# A Minibinder for Bacterial Dihydrofolate Reductase

The target is dihydrofolate reductase from bacteria. The structures and binding effects described here are all computed predictions; none has been measured in a laboratory.

Target sequence: MTLSLIVAVSKNGFIGKDGSLPWQISEDLKRFRKITSNSVVIMGKNTFLSIGKPLPNRENIVVSTTLKSADGCKVDRSLEEAINSSKENFPNKDIFLIGGYAIYKNGEIFADTLYLTKVDIEVEGDVRLPDFDWESWKEMEREDFFDEGSGINCALIKYAKSP

Starting binder sequence: EVYSKFSPEQIEEAQEFFQRVMPIKDEDQAFQRFLFFVINFLDDDDEDDDEILELARELFDEFKEQKNQ

## 1. Arginine in place of Gln32, proline in place of Asn40

The first incumbent is the starting binder. Both replacements fall in its second helix. Gln32 rests against the target's Leu21 and Gln24, while Asn40 lies against Phe32 and Leu55 and hydrogen-bonds to Arg58.

The design ranks far worse than the incumbent, which stays. The model no longer places either new residue reliably, so there are no new contacts to read. Proline is a likely contributor, since it cannot supply the backbone hydrogen bond that a helix normally uses, but the pair does not show how much of the harm belongs to each replacement.

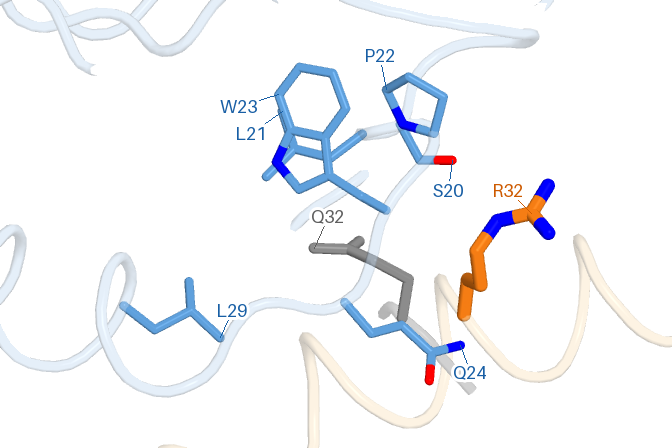
Arginine in place of Gln32, with the target's Leu21 and Gln24 among the residues drawn; the old side chain is gray, the new one orange and the target blue. Only one of the repeated predictions is pictured each time, with dashes for its possible hydrogen bonds; some don't hold up in repeat predictions, and the text doesn't count them.

## 2. Glutamine in place of Asn40, glycine in place of Asp49

Asn40 returns with a gentler replacement: glutamine keeps the amide and adds one carbon. Asp49, at the third helix, contributes a backbone hydrogen bond to the target's Lys30.

This design comes out ahead in the prediction and becomes the incumbent, carrying both replacements forward. Gln40 keeps the hydrogen bond to Arg58, adds one from its side chain to the backbone of Leu29, and touches Phe32, Arg33 and Leu55. Gly49 now makes its backbone hydrogen bond to Glu27. Elsewhere, the binder's Asp43 gains a salt bridge with the target's Lys30. The longer reach of glutamine probably helps, though glycine arrived with it and may share the credit.

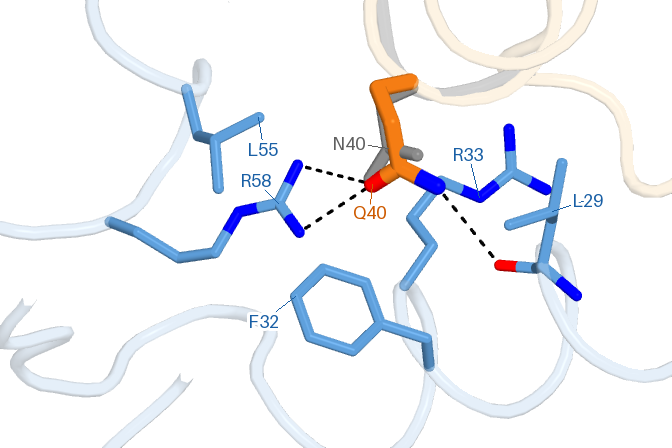
Glutamine in place of Asn40, near the target's Leu29, Phe32, Arg33, Leu55 and Arg58.

## 3. Tyrosine in place of Phe36

Phe36, in the middle of the second helix, sits among the target's Leu29, Phe32, Ile51 and Leu55, a largely greasy surface. Tyrosine keeps the aromatic ring and adds a hydroxyl group.

Predicted binding is much weaker, and the incumbent stays. Tyr36 still meets Leu29, Ile51 and Leu55 but loses Phe32. Two side-chain hydrogen bonds to the target's backbone also disappear, from Arg20 to Leu49 and from Gln32 to Leu21. A plausible reason is that the polar hydroxyl is poorly suited to such nonpolar surroundings.

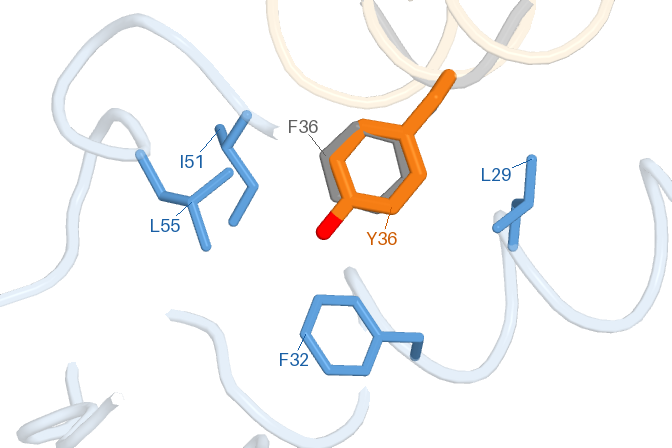
Tyrosine in place of Phe36, beside the target's Leu29, Phe32, Ile51 and Leu55.

## 4. Glutamate in place of Gln32, valine in place of Glu47

In the incumbent, Gln32 touches Leu21 and Gln24, and its side chain hydrogen-bonds to the backbone of Leu21. Glu47, in the loop before the third helix, offers a backbone hydrogen bond to Lys30.

The modelled interface improves, and both replacements are carried forward in a new incumbent. Yet the contacts at the two positions are unchanged: Glu32 does what Gln32 did, and Val47 keeps the backbone bond. Nearby, the binder's Asp45 gains a salt bridge with Lys30, while its Arg33 loses a hydrogen bond to the backbone of Asp18. The new salt bridge may help, but the contacts do not settle the cause or divide the credit.

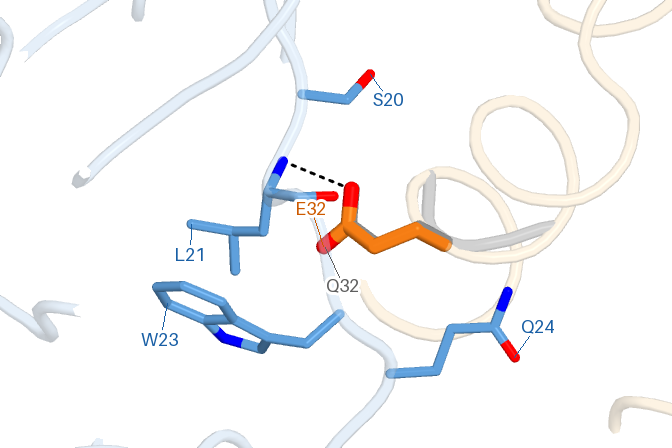
Glutamate in place of Gln32, with the target's Leu21 and Gln24 among the residues drawn.

## 5. Lysine in place of Phe31, leucine in place of Arg33

Phe31 lies against the target's Gln24. The binder's Arg33 reaches the 18–20 loop, where its side chain hydrogen-bonds to Ser20 and to the backbone of Gly19, and it also touches Ser50.

The pair is predicted to be very harmful, so the incumbent stays. Lys31 finds no lasting partner, and Leu33 keeps only Ser50. Further along, Phe41 loses Ile51, and Asp43 loses both its salt bridge with Lys30 and its backbone hydrogen bond to the target's Arg33. Leucine has no polar group with which to replace arginine's hydrogen bonds, which probably accounts for part of the loss; the share due to Lys31 is not isolated here.

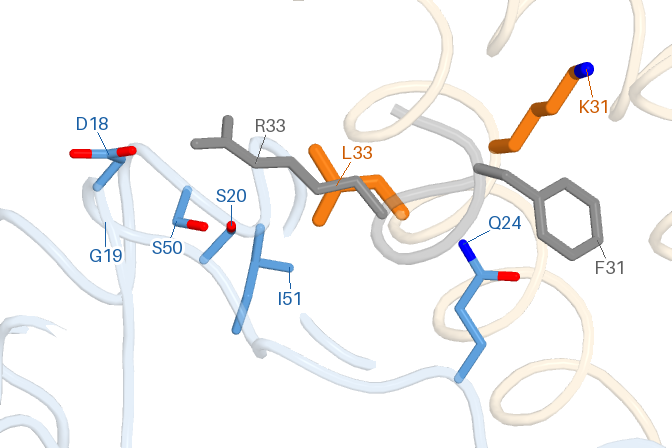
Leucine in place of Arg33 and lysine in place of Phe31, near the target's Gly19, Ser20, Gln24 and Ser50.

## 6. Methionine in place of Ile39, histidine in place of Phe41

Ile39 touches Ser26, Leu29 and Lys30, and its backbone hydrogen-bonds to the target's Arg33. Phe41, at the end of the second helix, covers a broad patch: Ile51, Lys53, Pro54, Leu55 and Pro56.

The design falls far behind the incumbent, which is kept. Met39 preserves every contact of Ile39, but His41 retains only Lys53 and Pro56. Asp43 and Asp45 both lose their salt bridges with Lys30. Histidine is more polar than phenylalanine and probably suits this mostly nonpolar patch less well, although methionine cannot be cleared of blame.

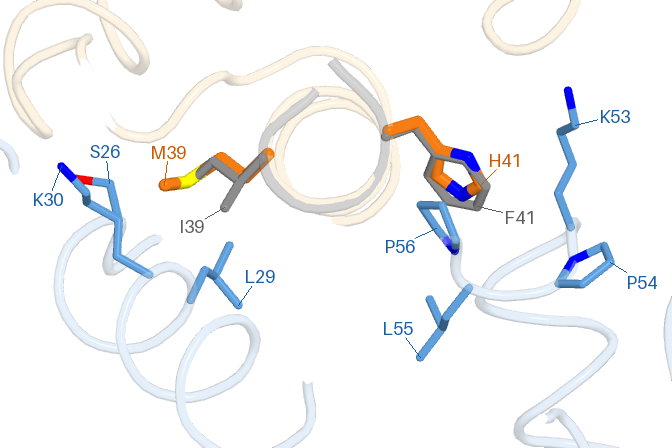
Methionine in place of Ile39 and histidine in place of Phe41, with the target's Leu29, Lys30, Lys53, Leu55 and Pro56 among the residues drawn.

## 7. Phenylalanine in place of Ile52

Ile52, in the third helix, only grazes the target's Ser26 and Lys30. Phenylalanine is also nonpolar, but larger.

The modelled interface deteriorates sharply, and the incumbent stands. Phe52 makes no lasting contact. Around it, Asp50 comes near Asp147, a like charge, while Gln29 loses Ser20 and Asp45 loses its salt bridge with Lys30. The bulkier ring may disturb its surroundings, since losing Ile52's slight contact seems too small a change to explain the result.

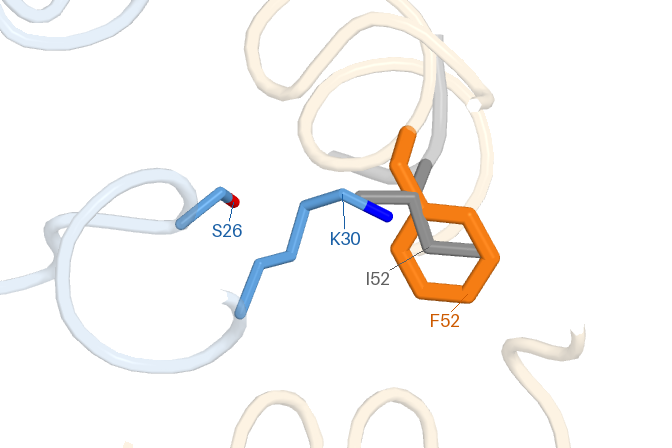
Phenylalanine in place of Ile52, near the target's Ser26 and Lys30.

## 8. Threonine in place of Leu35, glutamate in place of Asp44

Leu35, in the second helix, rests on Gln24 and Leu29. Asp44, in the loop that follows, comes only marginally close to the target's Arg33. Its replacement keeps the negative charge on a longer side chain.

Predicted binding is far weaker, and the incumbent remains. Neither new residue can be placed with confidence, so the model offers no replacement contacts. Threonine is smaller and more polar than leucine, a likely handicap against Leu29, but the two changes were not tried apart.

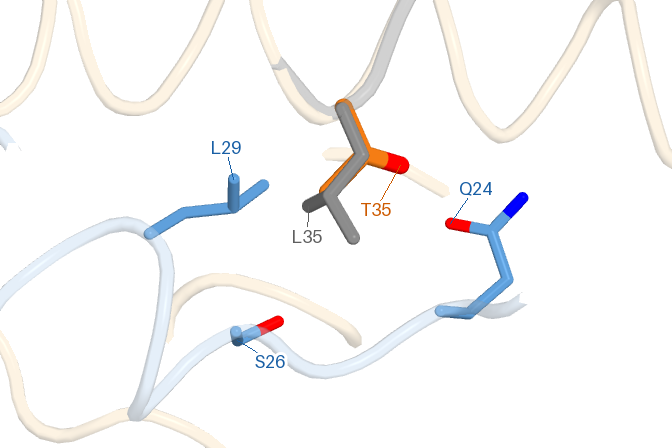
Threonine in place of Leu35, near the target's Gln24, Ser26 and Leu29.

## 9. Lysine in place of Ser4

Ser4 lies near the start of the binder, in a loop with no lasting contact to the target. The replacement introduces a positive charge there.

It is predicted to be harmless: the design ranks about level with the incumbent, which is retained. Lys4 touches nothing on the target either. The acidic loop does rearrange, with Asp46 gaining a salt bridge to Lys30 while Asp43 loses one to the target's Arg33 and Asp45 loses one to Lys30. The level result probably reflects the residue's distance from the target.

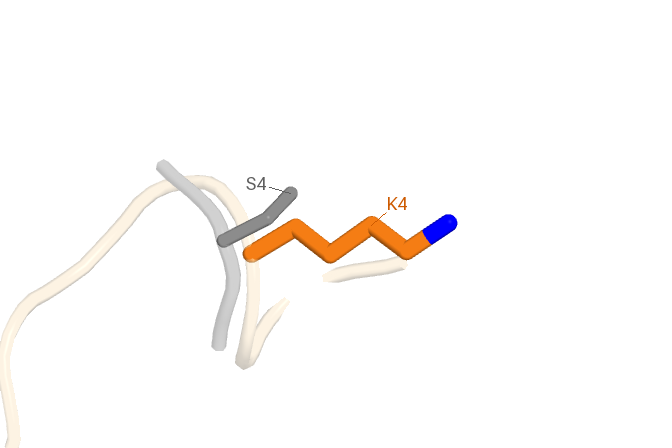
Lysine in place of Ser4, with no target residue close enough to be drawn.

## 10. Valine in place of Phe31, glutamine in place of Leu53

Phe31 again gives up its ring, this time for a small nonpolar side chain. Leu53, in the third helix, lies against the target's Gly149.

The design ranks far worse, leaving the incumbent in place. On paper the new contacts look respectable: Val31 still meets Gln24, and Gln53 keeps Gly149 while adding a hydrogen bond to Ser26. Against that, Gln29 loses Ser20, and Asp45 loses its salt bridge with Lys30. These changes do not clearly explain so large a drop. Valine's smaller surface may matter, but the pair leaves that open.

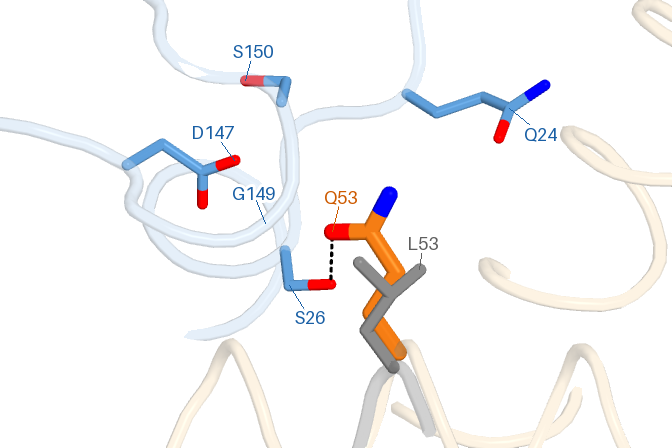
Glutamine in place of Leu53, with the target's Ser26 and Gly149 among the residues drawn.

## 11. Glutamate in place of Phe36, tryptophan in place of Gly49

Phe36 still occupies the greasy site formed by Leu29, Phe32, Ile51 and Leu55. Gly49 has no side chain to offer, but its backbone hydrogen-bonds to Ser26 and Glu27.

The prediction is heavily unfavorable, and the incumbent holds. The model gives no dependable position for either new side chain. A negative charge is an unlikely match for the nonpolar surface around position 36, in line with the poor showing of tyrosine there. Tryptophan's bulk may also do harm, but its effect cannot be separated.

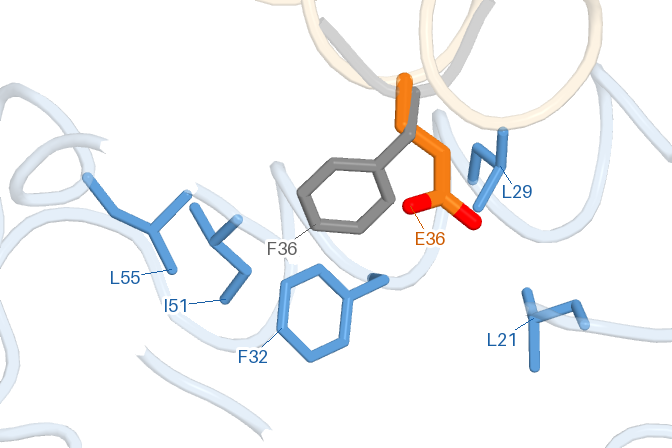
Glutamate in place of Phe36, laid onto the earlier design's pose beside the target's Leu29, Phe32, Ile51 and Leu55.

## 12. Methionine in place of Ile39, leucine in place of Ile52

Both replacements exchange one nonpolar side chain for another of similar size. Ile39 touches Ser26, Leu29 and Lys30 and makes its backbone hydrogen bond to the target's Arg33; Ile52 has only its slight contact with Ser26 and Lys30.

Even so, the design comes out far behind, and the incumbent stays. Met39 keeps its side-chain contacts but loses the backbone bond. Leu52 merely skims Lys30, Asp50 moves close to Asp147, and Asp45 loses its salt bridge with Lys30. Side-chain shape may matter here, yet the contacts only partly explain the size of the drop.

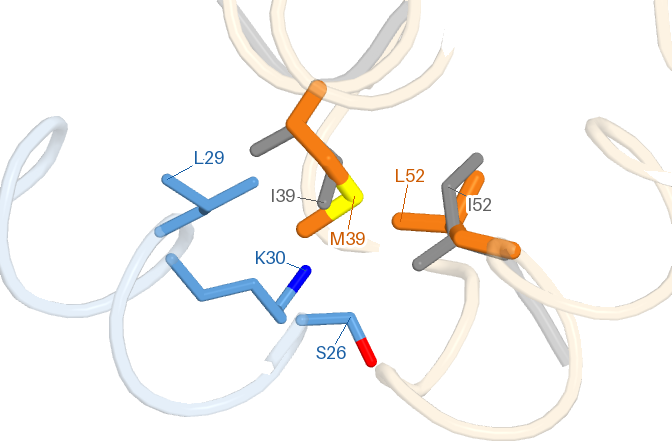
Methionine in place of Ile39 and leucine in place of Ile52, near the target's Ser26, Leu29 and Lys30.

## 13. Leucine in place of Arg33

This replacement appeared earlier beside lysine at position 31; now it stands alone. The incumbent's Arg33 hydrogen-bonds to Ser20 and to the backbone of Gly19, and touches Ser50.

Predicted binding is weaker, though the setback is smaller than for the earlier pair, and the incumbent remains. Leu33 touches Ser20 but makes no hydrogen bonds. Gln29 gains one to the backbone of Asp18 while losing its contact with Ser20. The likely reason is that a nonpolar side chain cannot satisfy this polar loop as arginine does.

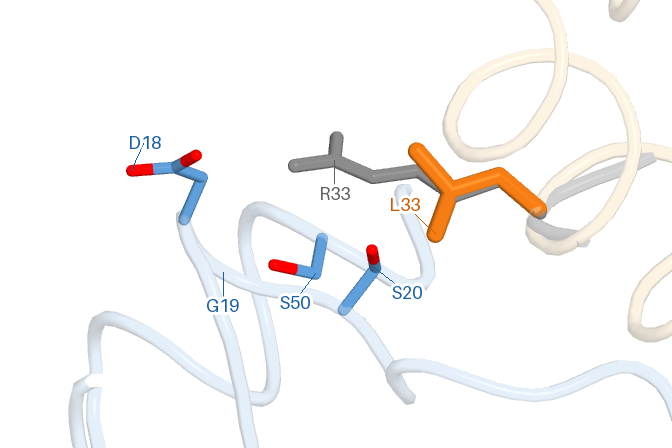
Leucine in place of Arg33, near the target's Asp18, Gly19, Ser20 and Ser50.

## 14. Valine in place of Phe41, leucine in place of Ile52

Phe41 still spans Ile51, Lys53, Pro54, Leu55 and Pro56. Valine is nonpolar too, but much smaller. Leucine at position 52 is tried here with a different partner.

The design ranks worse, and the incumbent is kept. Val41 reaches only Pro56, while Leu52 makes a firmer contact with Lys30 than Ile52 did. Phe36 loses Phe32, and Asp45 loses its salt bridge with Lys30. Valine is probably too small to cover the patch that phenylalanine fills, although Leu52 may contribute to the loss.

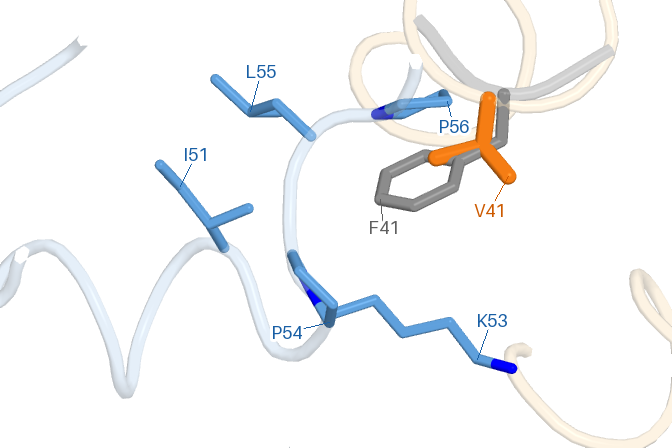
Valine in place of Phe41, near the target's Ile51, Lys53, Pro54, Leu55 and Pro56.

## 15. Asparagine in place of Gln29, glutamate in place of Gly49

Gln29, early in the second helix, hydrogen-bonds to Asp18 and touches Ser20. Gly49 makes its backbone hydrogen bonds to Ser26 and Glu27.

The pair is predicted to be strongly harmful, and the incumbent stays. Asn29 only brushes the 18–22 loop, without the hydrogen bond. Glu49 forms a salt bridge with Lys34 and touches Lys30, but it also sits close to Glu27, and Gly49's backbone bonds are gone. Repulsion between the two glutamates may offset the salt bridge; asparagine's shorter reach is an equally open explanation.

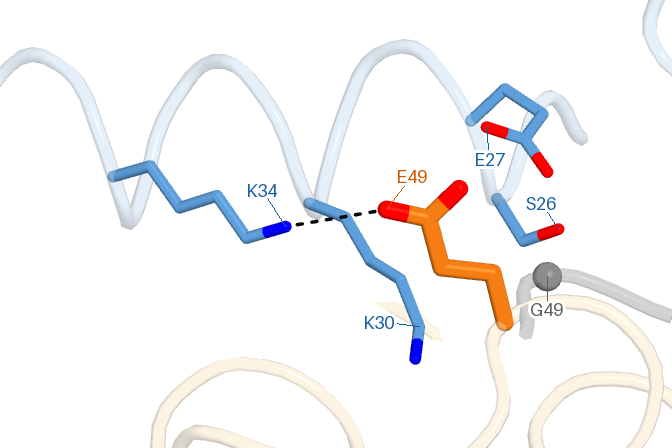
Glutamate in place of Gly49, near the target's Ser26, Glu27, Lys30 and Lys34.

## 16. Lysine in place of Asp50

Asp50, in the third helix, hydrogen-bonds through its side chain to the backbone of Gly149. It also lies against Glu148, which carries the same negative charge. Lysine reverses the charge at this position.

The replacement is predicted to be helpful, and the design becomes the incumbent. Lys50 touches Glu148 and Gly149, though the hydrogen bond to Gly149 is lost. Removing the clash of like charges probably outweighs that loss, and because this replacement was made alone, the gain belongs to it.

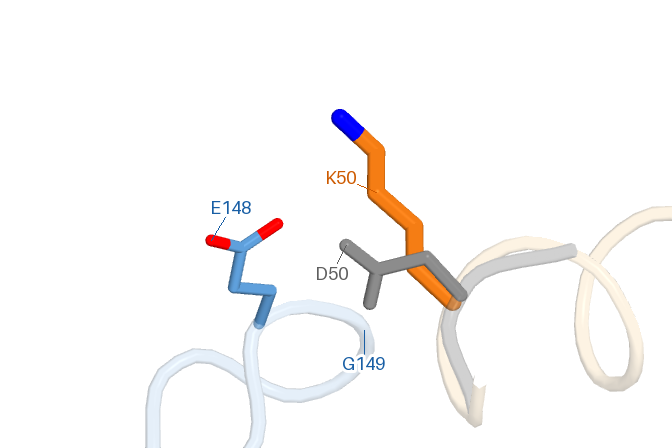
Lysine in place of Asp50, near the target's Glu148 and Gly149.

## The final design

The last incumbent is the best design overall, and it ranks far better than the starting binder. It carries Glu32, Gln40, Val47, Gly49 and Lys50.

Final binder sequence: EVYSKFSPEQIEEAQEFFQRVMPIKDEDQAFERFLFFVIQFLDDDDVDGKEILELARELFDEFKEQKNQ

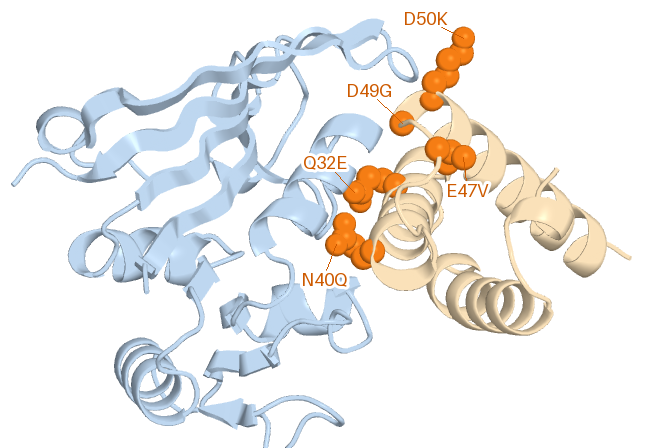
The whole final complex, with the target pale blue, the binder pale orange and the side chains that differ from the start shown as orange spheres.

## What this target wants from a binder

The predictions favor a second helix that presents nonpolar side chains to the target's Leu29, Phe32, Ile51 and Leu55. Position 36 wants phenylalanine: tyrosine alone was costly, and glutamate failed in a pair. Position 41 also appears to want a large aromatic, since histidine and valine both covered less of the Ile51 to Pro56 patch, though each came with a second change. Leu35, Ile39 and Phe31 are best left alone on present evidence, which comes only from paired replacements.

Around this core, polar side chains need the right reach. Arg33 suits the 18–20 loop, and losing it alone weakened the prediction. Gln40 appears to suit the space between Leu29 and Arg58, while proline there is best avoided. Gln29 may likewise need its full length.

Charge should complement the target. Acidic residues in the binder's loop can pair with Lys30, although these salt bridges shift easily and one can be lost without a change in rank. Near Glu148, lysine is preferred to aspartate. Gly49 is worth keeping, as both larger side chains tried there came in failing pairs. At position 52, phenylalanine alone was strongly unfavorable, and leucine appeared only in losing pairs, so isoleucine remains the safer choice.